The target was the divalent-cation tolerance protein CutA from Rickettsiales, in a sequence that may be one domain of it.

Target sequence: MHNFSLIYVTCKNKNEANSIATILVEEKLVACANIINSVKSIYYYNNQIHYDNEVILILKTQSKLFDEVRLRILKIHSYESPCIVEIKISNGEKSFLDWIISSTSI

Starting binder, a nanobody numbered sequentially along the chain shown: EVQLVESGGGLVQAGGSLRLSCAASGRTSGIRIMGWFRQAPGKERTFVARISWLSGYTYYADSVKGRFTISRDNAKNTVYLQMNSLKPEDTAIYYCAANVSTDGPFDKIYWGQGTQVTVSS

The predicted pose of the binder on its target:
């Protein structure tokens, strides 16, 4: 049985997102990546509201690879505590899911 | 076409070590990942370890993590599996595999003929 996940990652900028994505795809740890630029991040910190511009990186892979992908990202990411979260895929187009398997397997 | 030839298998006592080698020949320029699988009698072939050919990034099955080390020598198109602290449960035929890029969306997988590892108690 194969399970699939999106991995949601916030990055400092486009260059960081591109670098992480390229490494992970090349190493067959993820099948593909989407990079969404110009994201406004809003959060409370140090007694006030902060507004930052960030980039969202969405990775597609088999769920069994999440821990390896997370650890690989931690070695590359500029943040000390980056957002790296798993979103389980409940269903998908079979041919696409088969491609995720082939793209991340030996 | 890629050809894979394993060597280094044999009989060893529990707690011992062996080093397997797998040499790739033929159209090797497209190799992306090389790795090892194993198959015990009557069981399915299972993943052991893999190494990304360009970057050297390694990934291991939980059952061998900390005991086995995969490495490569790109110049010789050879991958190695150093097996330490061997257990009787490690007894299997070990197969080398290579994942090779193609012109299409799917890589092609090549397999060696396997090398026997037997761990006695």
């Amino acid at each position: 049985m194969h399970n699939f996940s999106l991995i949601y990652v916030t990055c400092k900028n486009k260059n960081e997102a591109n670098s992480i994505a390229t490494i992970l795809v090349e190493e067959k740890l993820v099948a593909c990546a989407n990079i969404i630029n110009s994201v406004k991040s809003i959060y409370y910190y140090n007694n006030q509201i902060h507004y930052d511009n960030e980039v969202i990186l969405i990775l597609k892979t088999q769920s069994k690879l999440f821990d390896e992908v997370r650890l690989r990202i931690l070695k590359i990411h500029s943040y000390e505590s980056p957002c790296i979260v798993e979103i389980k895929i409940s269903n998908g187009e079979k041919s696409f899911l088969d491609w995720i398997i082939s793209s991340t397997s030996i | 076409e890629v050809q894979l030839v394993e060597s280094g298998g044999g009989l060893v006592q529990a707690g011992g070590s062996l080093r397997l080698s797998c040499a790739a020949s033929g159209r090797t320029s497209g190799i992306r990942i090389m790795g090892w699988f194993r198959q015990a009698p009557g069981k399915e072939r299972t993943f052991v370890a893999r190494i990304s050919w360009l970057s050297g990034y390694t990934y291991y099955a939980d059952s061998v993590k900390g005991r086995f080390t995969i490495s490569r020598d790109n110049a010789k198109n050879t991958v190695y599996l150093q097996m330490n602290s061997l257990k009787p449960e490690d007894t299997a035929i070990y197969y080398c595999a290579a994942n090779v890029s193609t012109d299409g969306p799917f890589d092609k997988i090549y397999w060696g003929q396997g090398t026997q590892v037997t761990v006695s108690s």

All structures described here were computed, and the direction of each change in binding was likewise a computational prediction that no measurement has confirmed.

The first step made one substitution, L54K, in CDR2 of the binder. It came out ahead in the prediction and became the incumbent. L54 had sat at the edge of the interface, making only marginal contact with the target's E26, and K54 touched the same residue just as lightly. The modelled contacts therefore showed little difference, but a positive charge near the acidic E26 and E27 is a plausible reason for the gain.

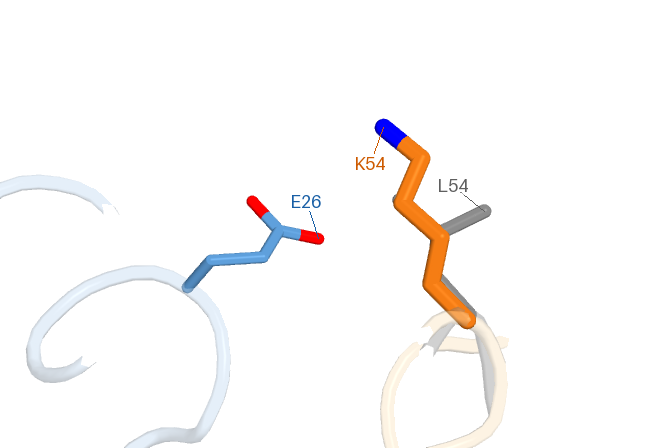
Close-up of L54K, with the old side chain in gray, the new one in orange and the target's E26 in blue. Here and below, any dashes link polar atoms that lie close in one sampled model; the text follows the consensus of the predictions, so the two can differ.

The second step combined two CDR2 substitutions, S52T and K54L, the latter restoring the starting residue. Predicted binding was greatly reduced, and the incumbent stayed. Its S52 had packed against the target's E27, while K54 lay near E26; for the variant, the model gave no reliable placement of either new side chain. The starting design also had L54 and trailed the incumbent by less, so S52T probably accounted for much of the drop. Threonine's extra bulk may have fitted poorly there.

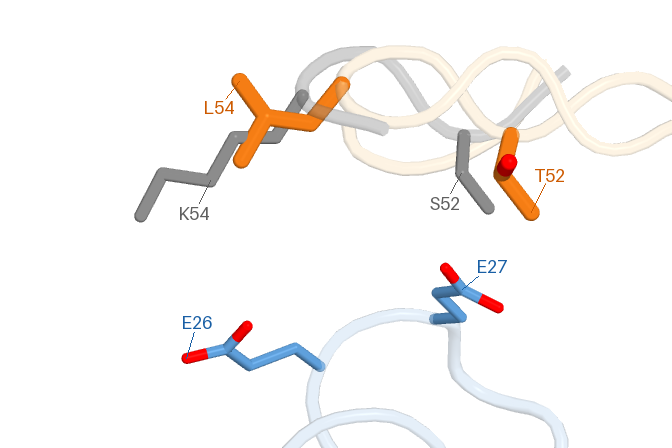
Close-up of S52T and K54L, with the target's E26 and E27.

Two CDR3 substitutions, A97S and I109L, made up the third step. The pair was expected to reduce affinity, by a plain margin, and was not kept. In the incumbent, A97 and I109 had both rested against the target's I106. L109 still did so, but S97 no longer held a steady contact. The binder's R50 gained packing on I106 and lost its hydrogen bond to the backbone of T104. Polar serine may have suited greasy I106 less well than alanine, though the two substitutions were not tested apart.

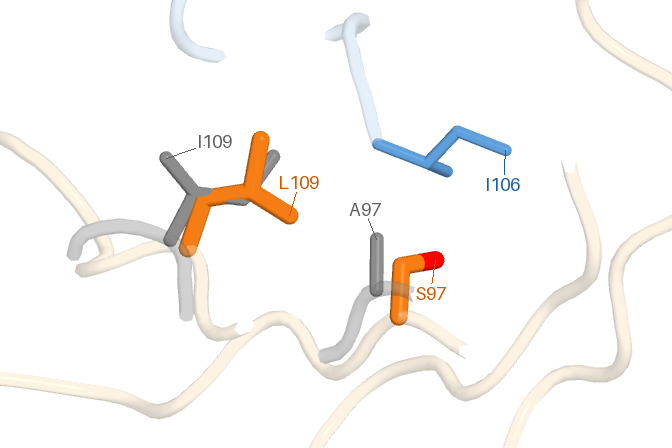
Close-up of I109L and A97S, with the target's I106.

The fourth step returned to CDR2 with S52G. This substitution was predicted to destabilize the complex strongly, so the incumbent was retained. S52 had packed on the target's E27; glycine has no side chain with which to do that, and the model could not place the variant dependably. Added backbone flexibility may also have counted against it. With the earlier threonine result, this suggested that position 52 tolerated neither a larger nor a smaller residue easily.

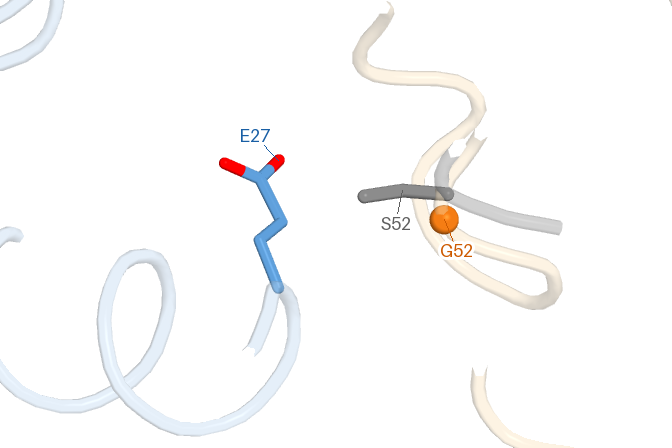
Close-up of S52G, with the target's E27.

In the fifth step the substitution was Y57W, also in CDR2. Predicted binding was essentially unchanged, and the design was not carried forward. Y57 had packed on the target's E27, L29 and R72 and formed a hydrogen bond with E68. W57 kept that bond but shifted its packing to E68, L71, R72 and K75, while the binder's R50 lost its packing on K28. Tryptophan is also a large aromatic residue able to hydrogen-bond, which may be why it served about as well.

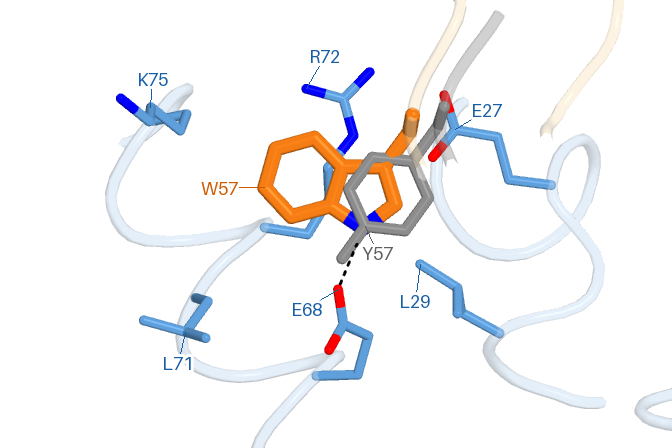
Close-up of Y57W, with the target's E27, L29, E68, L71, R72 and K75.

The sixth step tried Y57I at the same position. It fell far behind in the prediction, leaving the incumbent in place. Isoleucine cannot supply a side-chain hydrogen bond to the target's E68, and it lacks the flat aromatic ring that had lain among E27, L29 and R72. Those losses probably mattered, although the variant's own contacts could not be read because its modelled position was unreliable.

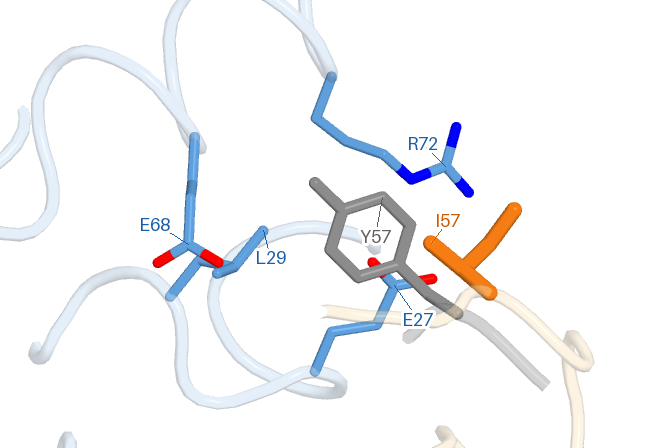
Close-up of Y57I, with the target's E27, L29, E68 and R72.

Step seven paired R50A with Y57H, both in CDR2. The combination was expected to reduce affinity severely and was set aside. In the incumbent, R50 had hydrogen-bonded to the backbone of the target's E27, K28 and T104 and packed on K28, while Y57 had bonded to E68 and packed on E27, L29 and R72. Alanine cannot make the arginine's side-chain hydrogen bonds, and histidine has a smaller ring than tyrosine. Either change could have been costly; with no dependable pose and no separate test, the blame could not be divided.

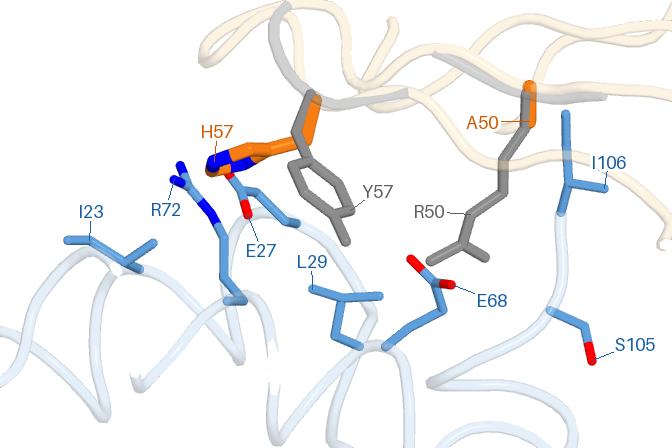
Close-up of R50A and Y57H, laid onto the earlier design's pose, with the target's I23, E27, L29, E68, R72, S105 and I106.

The eighth step moved to CDR1 with R32W. Predicted binding was much reduced, and the incumbent remained. R32 had hydrogen-bonded to the backbone of the target's V25 and E26 and packed on K28, despite the like charges of arginine and lysine. Tryptophan brought bulk without arginine's charge or its capacity for several hydrogen bonds, which may explain the loss. The model found no trustworthy arrangement for the new side chain.

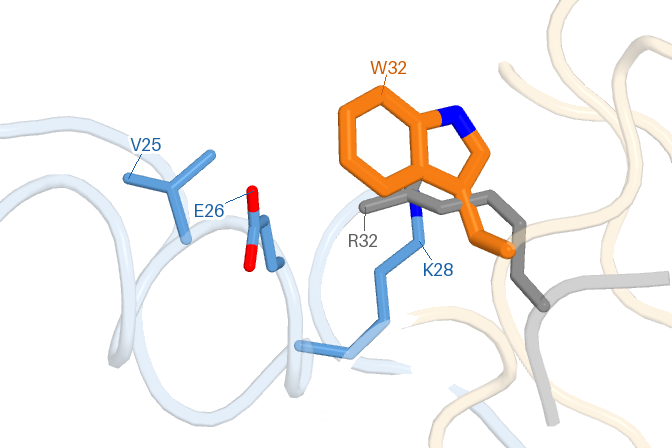
Close-up of R32W, with the target's V25, E26 and K28.

Step nine placed a large aromatic residue elsewhere in CDR1, through G35W. The substitution was predicted to destabilize the complex by a wide margin and was not adopted. G35 had made only slight contact with the target's I106. Exchanging a residue without a side chain for the largest one probably crowded its surroundings, but the variant had no well-defined modelled pose in which to see this.

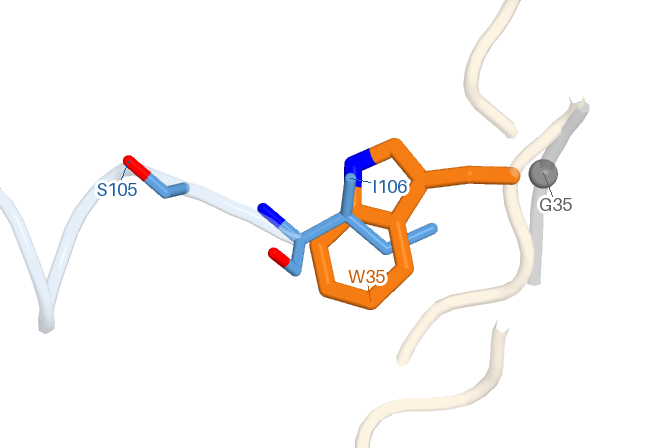
Close-up of G35W, laid onto the earlier design's pose, with the target's S105 and I106.

At the tenth step, position 32 received glycine, as R32G. This came out behind in the prediction, plainly though less drastically than R32W, and the incumbent was kept. The hydrogen bonds from R32 to the backbone of V25 and E26 disappeared, leaving G32 with only a faint contact to the target's K28. Elsewhere, the binder's N99 gained hydrogen bonds to the backbone of S102 and S105, and R50 packed on I106 instead of K28; Y59 lost its packing on L65. The new contacts apparently did not make up for the missing arginine.

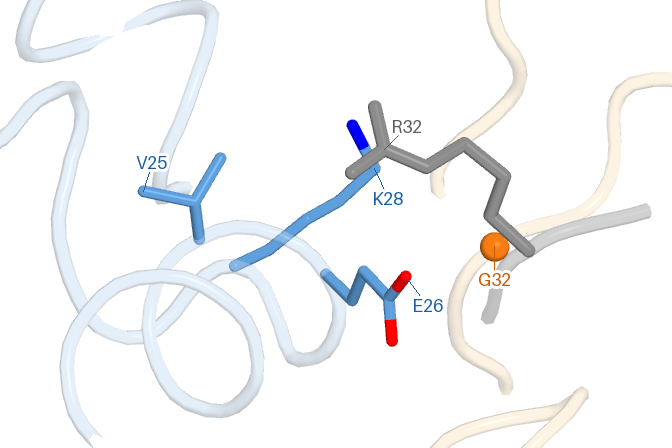
Close-up of R32G, with the target's V25, E26 and K28.

The eleventh step was Y59F in CDR2, which removed a hydroxyl group and kept the ring. Predicted binding was about the same, so the incumbent was not replaced. Both Y59 and F59 packed on the target's L65 and E68, suggesting that the hydroxyl contributed little. The binder's R50 lost its packing on K28 and its hydrogen bond to the backbone of T104, yet the overall prediction barely moved.

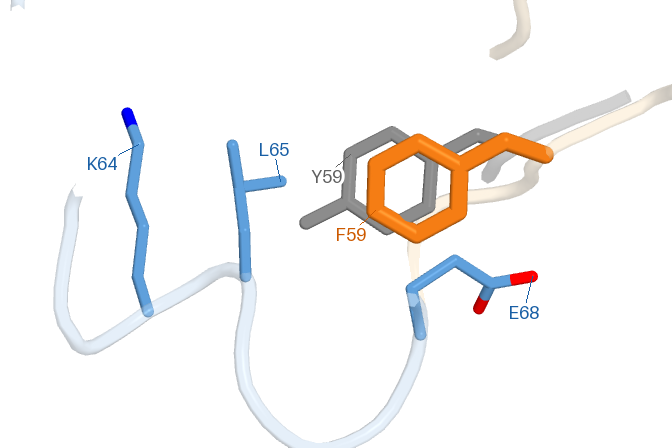
Close-up of Y59F, with the target's K64, L65 and E68.

The twelfth step joined G35R in CDR1 to Y57F in CDR2. The pair ended far behind the incumbent in the prediction and was dropped. G35 had only grazed the target's I106, whereas Y57 had packed on E27, L29 and R72 and hydrogen-bonded to E68. Arginine added a long, charged side chain where there had been none, and phenylalanine could not keep the bond to E68. Either may have hurt, but the model offered no reliable pose and the substitutions were not separated.

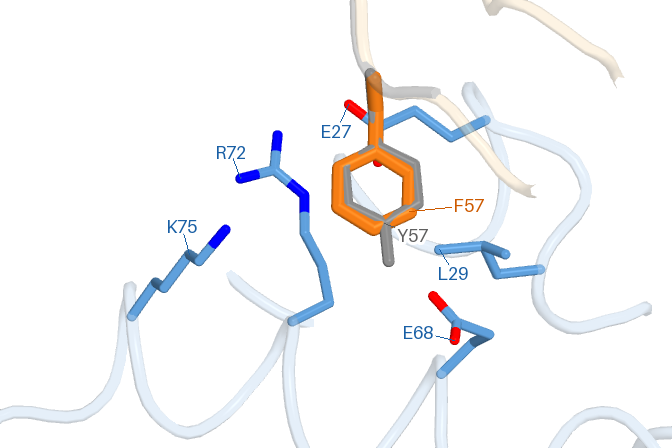
Close-up of Y57F, laid onto the earlier design's pose, with the target's E27, L29, E68, R72 and K75.

For the thirteenth step, the CDR2 substitution was S55H. It was expected to reduce affinity greatly, and the incumbent stood. S55 had hydrogen-bonded to the target's E27. H55 instead bonded to E26 and packed on E27, while the binder's K54 gained a salt bridge with E26. On contacts alone this looked like a richer interface, so the contacts did not explain the poor result.

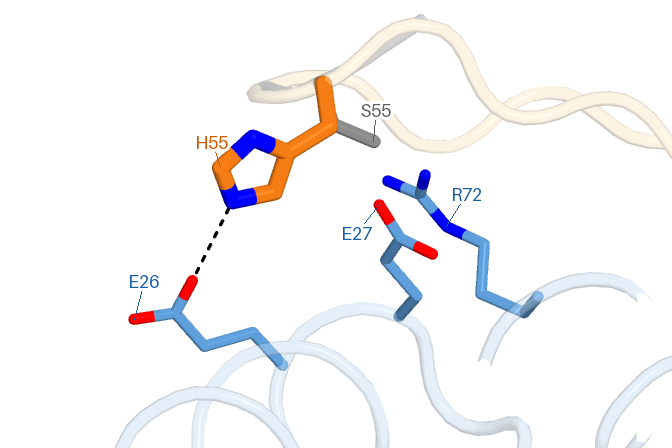
Close-up of S55H, with the target's E26, E27 and R72.

Step fourteen put leucine at position 35 of CDR1, as G35L. Predicted binding was again far lower, and the change was not retained. The incumbent's G35 had touched the target's I106 only lightly. Leucine is greasy and might have been expected to suit I106, but its size was probably the problem, as with the other side chains tried at this glycine. No dependable pose was available to confirm that.

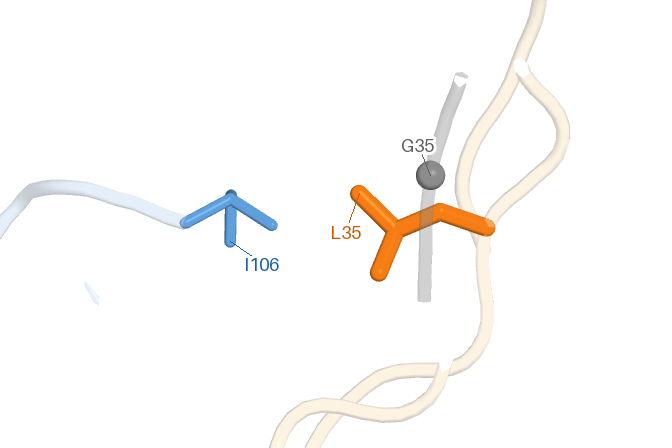
Close-up of G35L, with the target's I106.

Next door in CDR1, the fifteenth step made the substitution M34W. The prediction was nearly level with the incumbent, which therefore stayed. M34 and W34 alike made only marginal contact with the target's I106, consistent with a position of little direct influence. The binder's S52 lost its packing on E27 without a noticeable penalty, so that contact alone may not explain the sensitivity of position 52.

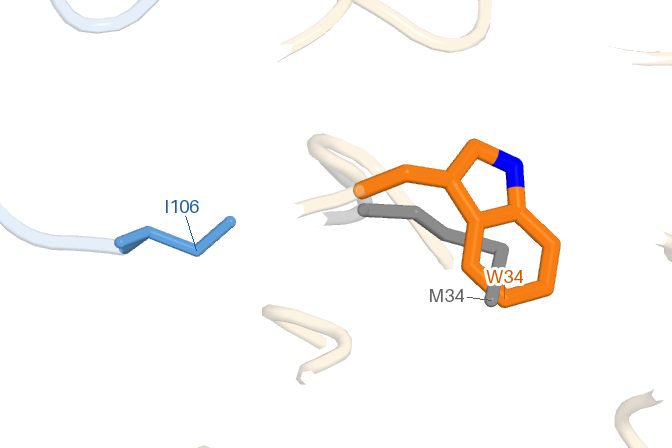
Close-up of M34W, with the target's I106.

Step sixteen revisited position 55 in CDR2 with S55T. The substitution was predicted to stabilize the complex and became the new incumbent. T55 kept the hydrogen bond that S55 had made to the target's E27 and added packing against the same residue. Threonine's extra methyl group, gained without giving up the hydroxyl, offers a simple explanation. The binder's K54 also came to pack on E26.

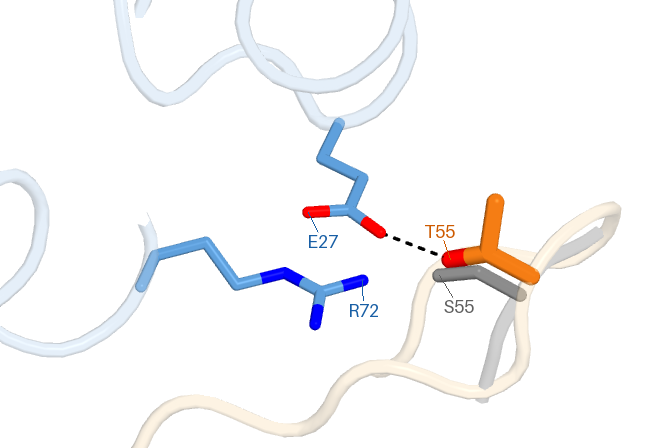
Close-up of S55T, with the target's E27 and R72.

The seventeenth step altered that incumbent with T55N in CDR2 and I109V in CDR3. Together they were predicted to weaken binding sharply, and T55 and I109 were both kept. N55 retained the hydrogen bond and packing to the target's E27, V109 still packed on I106, and the binder's N99 gained a hydrogen bond to the backbone of S105. The listed contacts thus gave no reason for the fall, nor did the paired test show which substitution caused it.

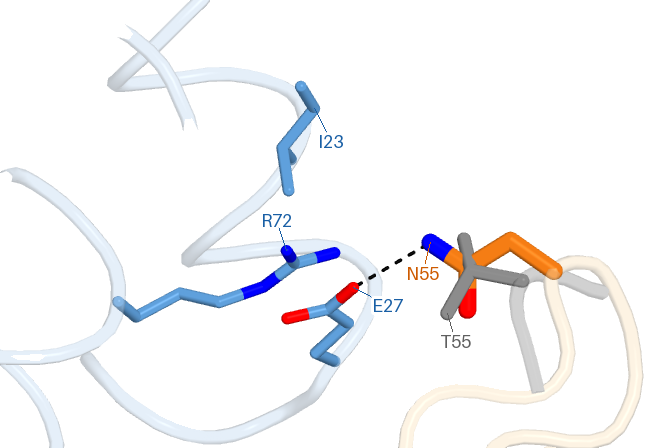
Close-up of T55N, with the target's I23, E27 and R72.

The eighteenth step combined Y59L in CDR2 with I109V in CDR3. The pair was expected to enhance affinity and was carried forward. Y59 had packed on the target's L65 and E68, while L59 kept only the contact with E68; V109, like I109, packed on I106. The contacts did not account for the gain, and its source could not be assigned to either substitution. The result did show that I109V was not harmful in every setting.

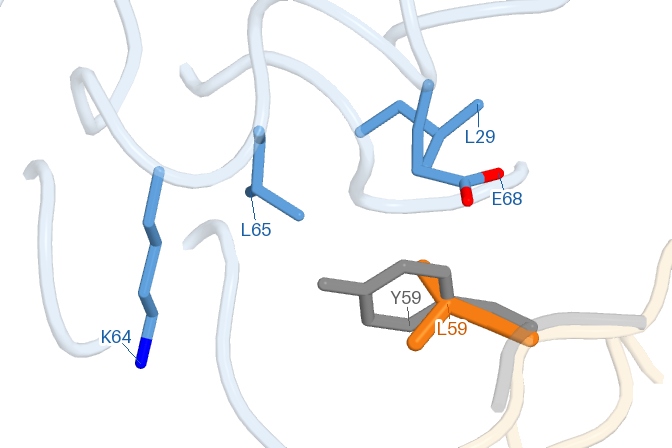
Close-up of Y59L, with the target's K64, L65 and E68.

This last design was the best overall, with predicted binding far better than that of the start. It carried L54K, S55T, Y59L and I109V.

Final binder sequence: EVQLVESGGGLVQAGGSLRLSCAASGRTSGIRIMGWFRQAPGKERTFVARISWKTGYTLYADSVKGRFTISRDNAKNTVYLQMNSLKPEDTAIYYCAANVSTDGPFDKVYWGQGTQVTVSS

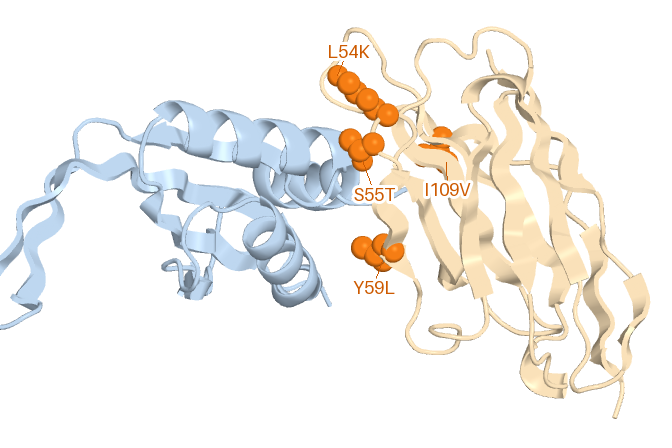
The whole final complex, with the target in pale blue, the binder in pale orange and the side chains that differ from the start shown as orange spheres.

Taken together, the predictions favored a binder that met the target's E26, E27 and E68 with hydrogen-bonding or positively charged side chains, and I106 with small or medium nonpolar ones. Position 32 favored arginine, which reached the backbone of V25 and E26; both replacements lost ground. Position 57 favored a large aromatic residue that could also bond to E68, as tyrosine and tryptophan did, while isoleucine failed. R50 made several backbone hydrogen bonds and seemed worth keeping, though it was replaced only alongside Y57.

Position 52 favored serine, and position 55 favored threonine over serine, with histidine a poor choice and asparagine doubtful because it was tested only in a pair. Lysine at 54 was preferred to leucine. Position 59 accepted phenylalanine, and leucine within a successful pair. Position 35 was best left as glycine, since every side chain tried there coincided with a large predicted loss. At 109, valine appeared in both a losing and a winning pair, so its own effect remained open, as did that of serine at 97. The salt bridge from D107 to K28 and the packing of F106 on W99 and S102 persisted in the final model, but neither residue was varied, so their importance was untested.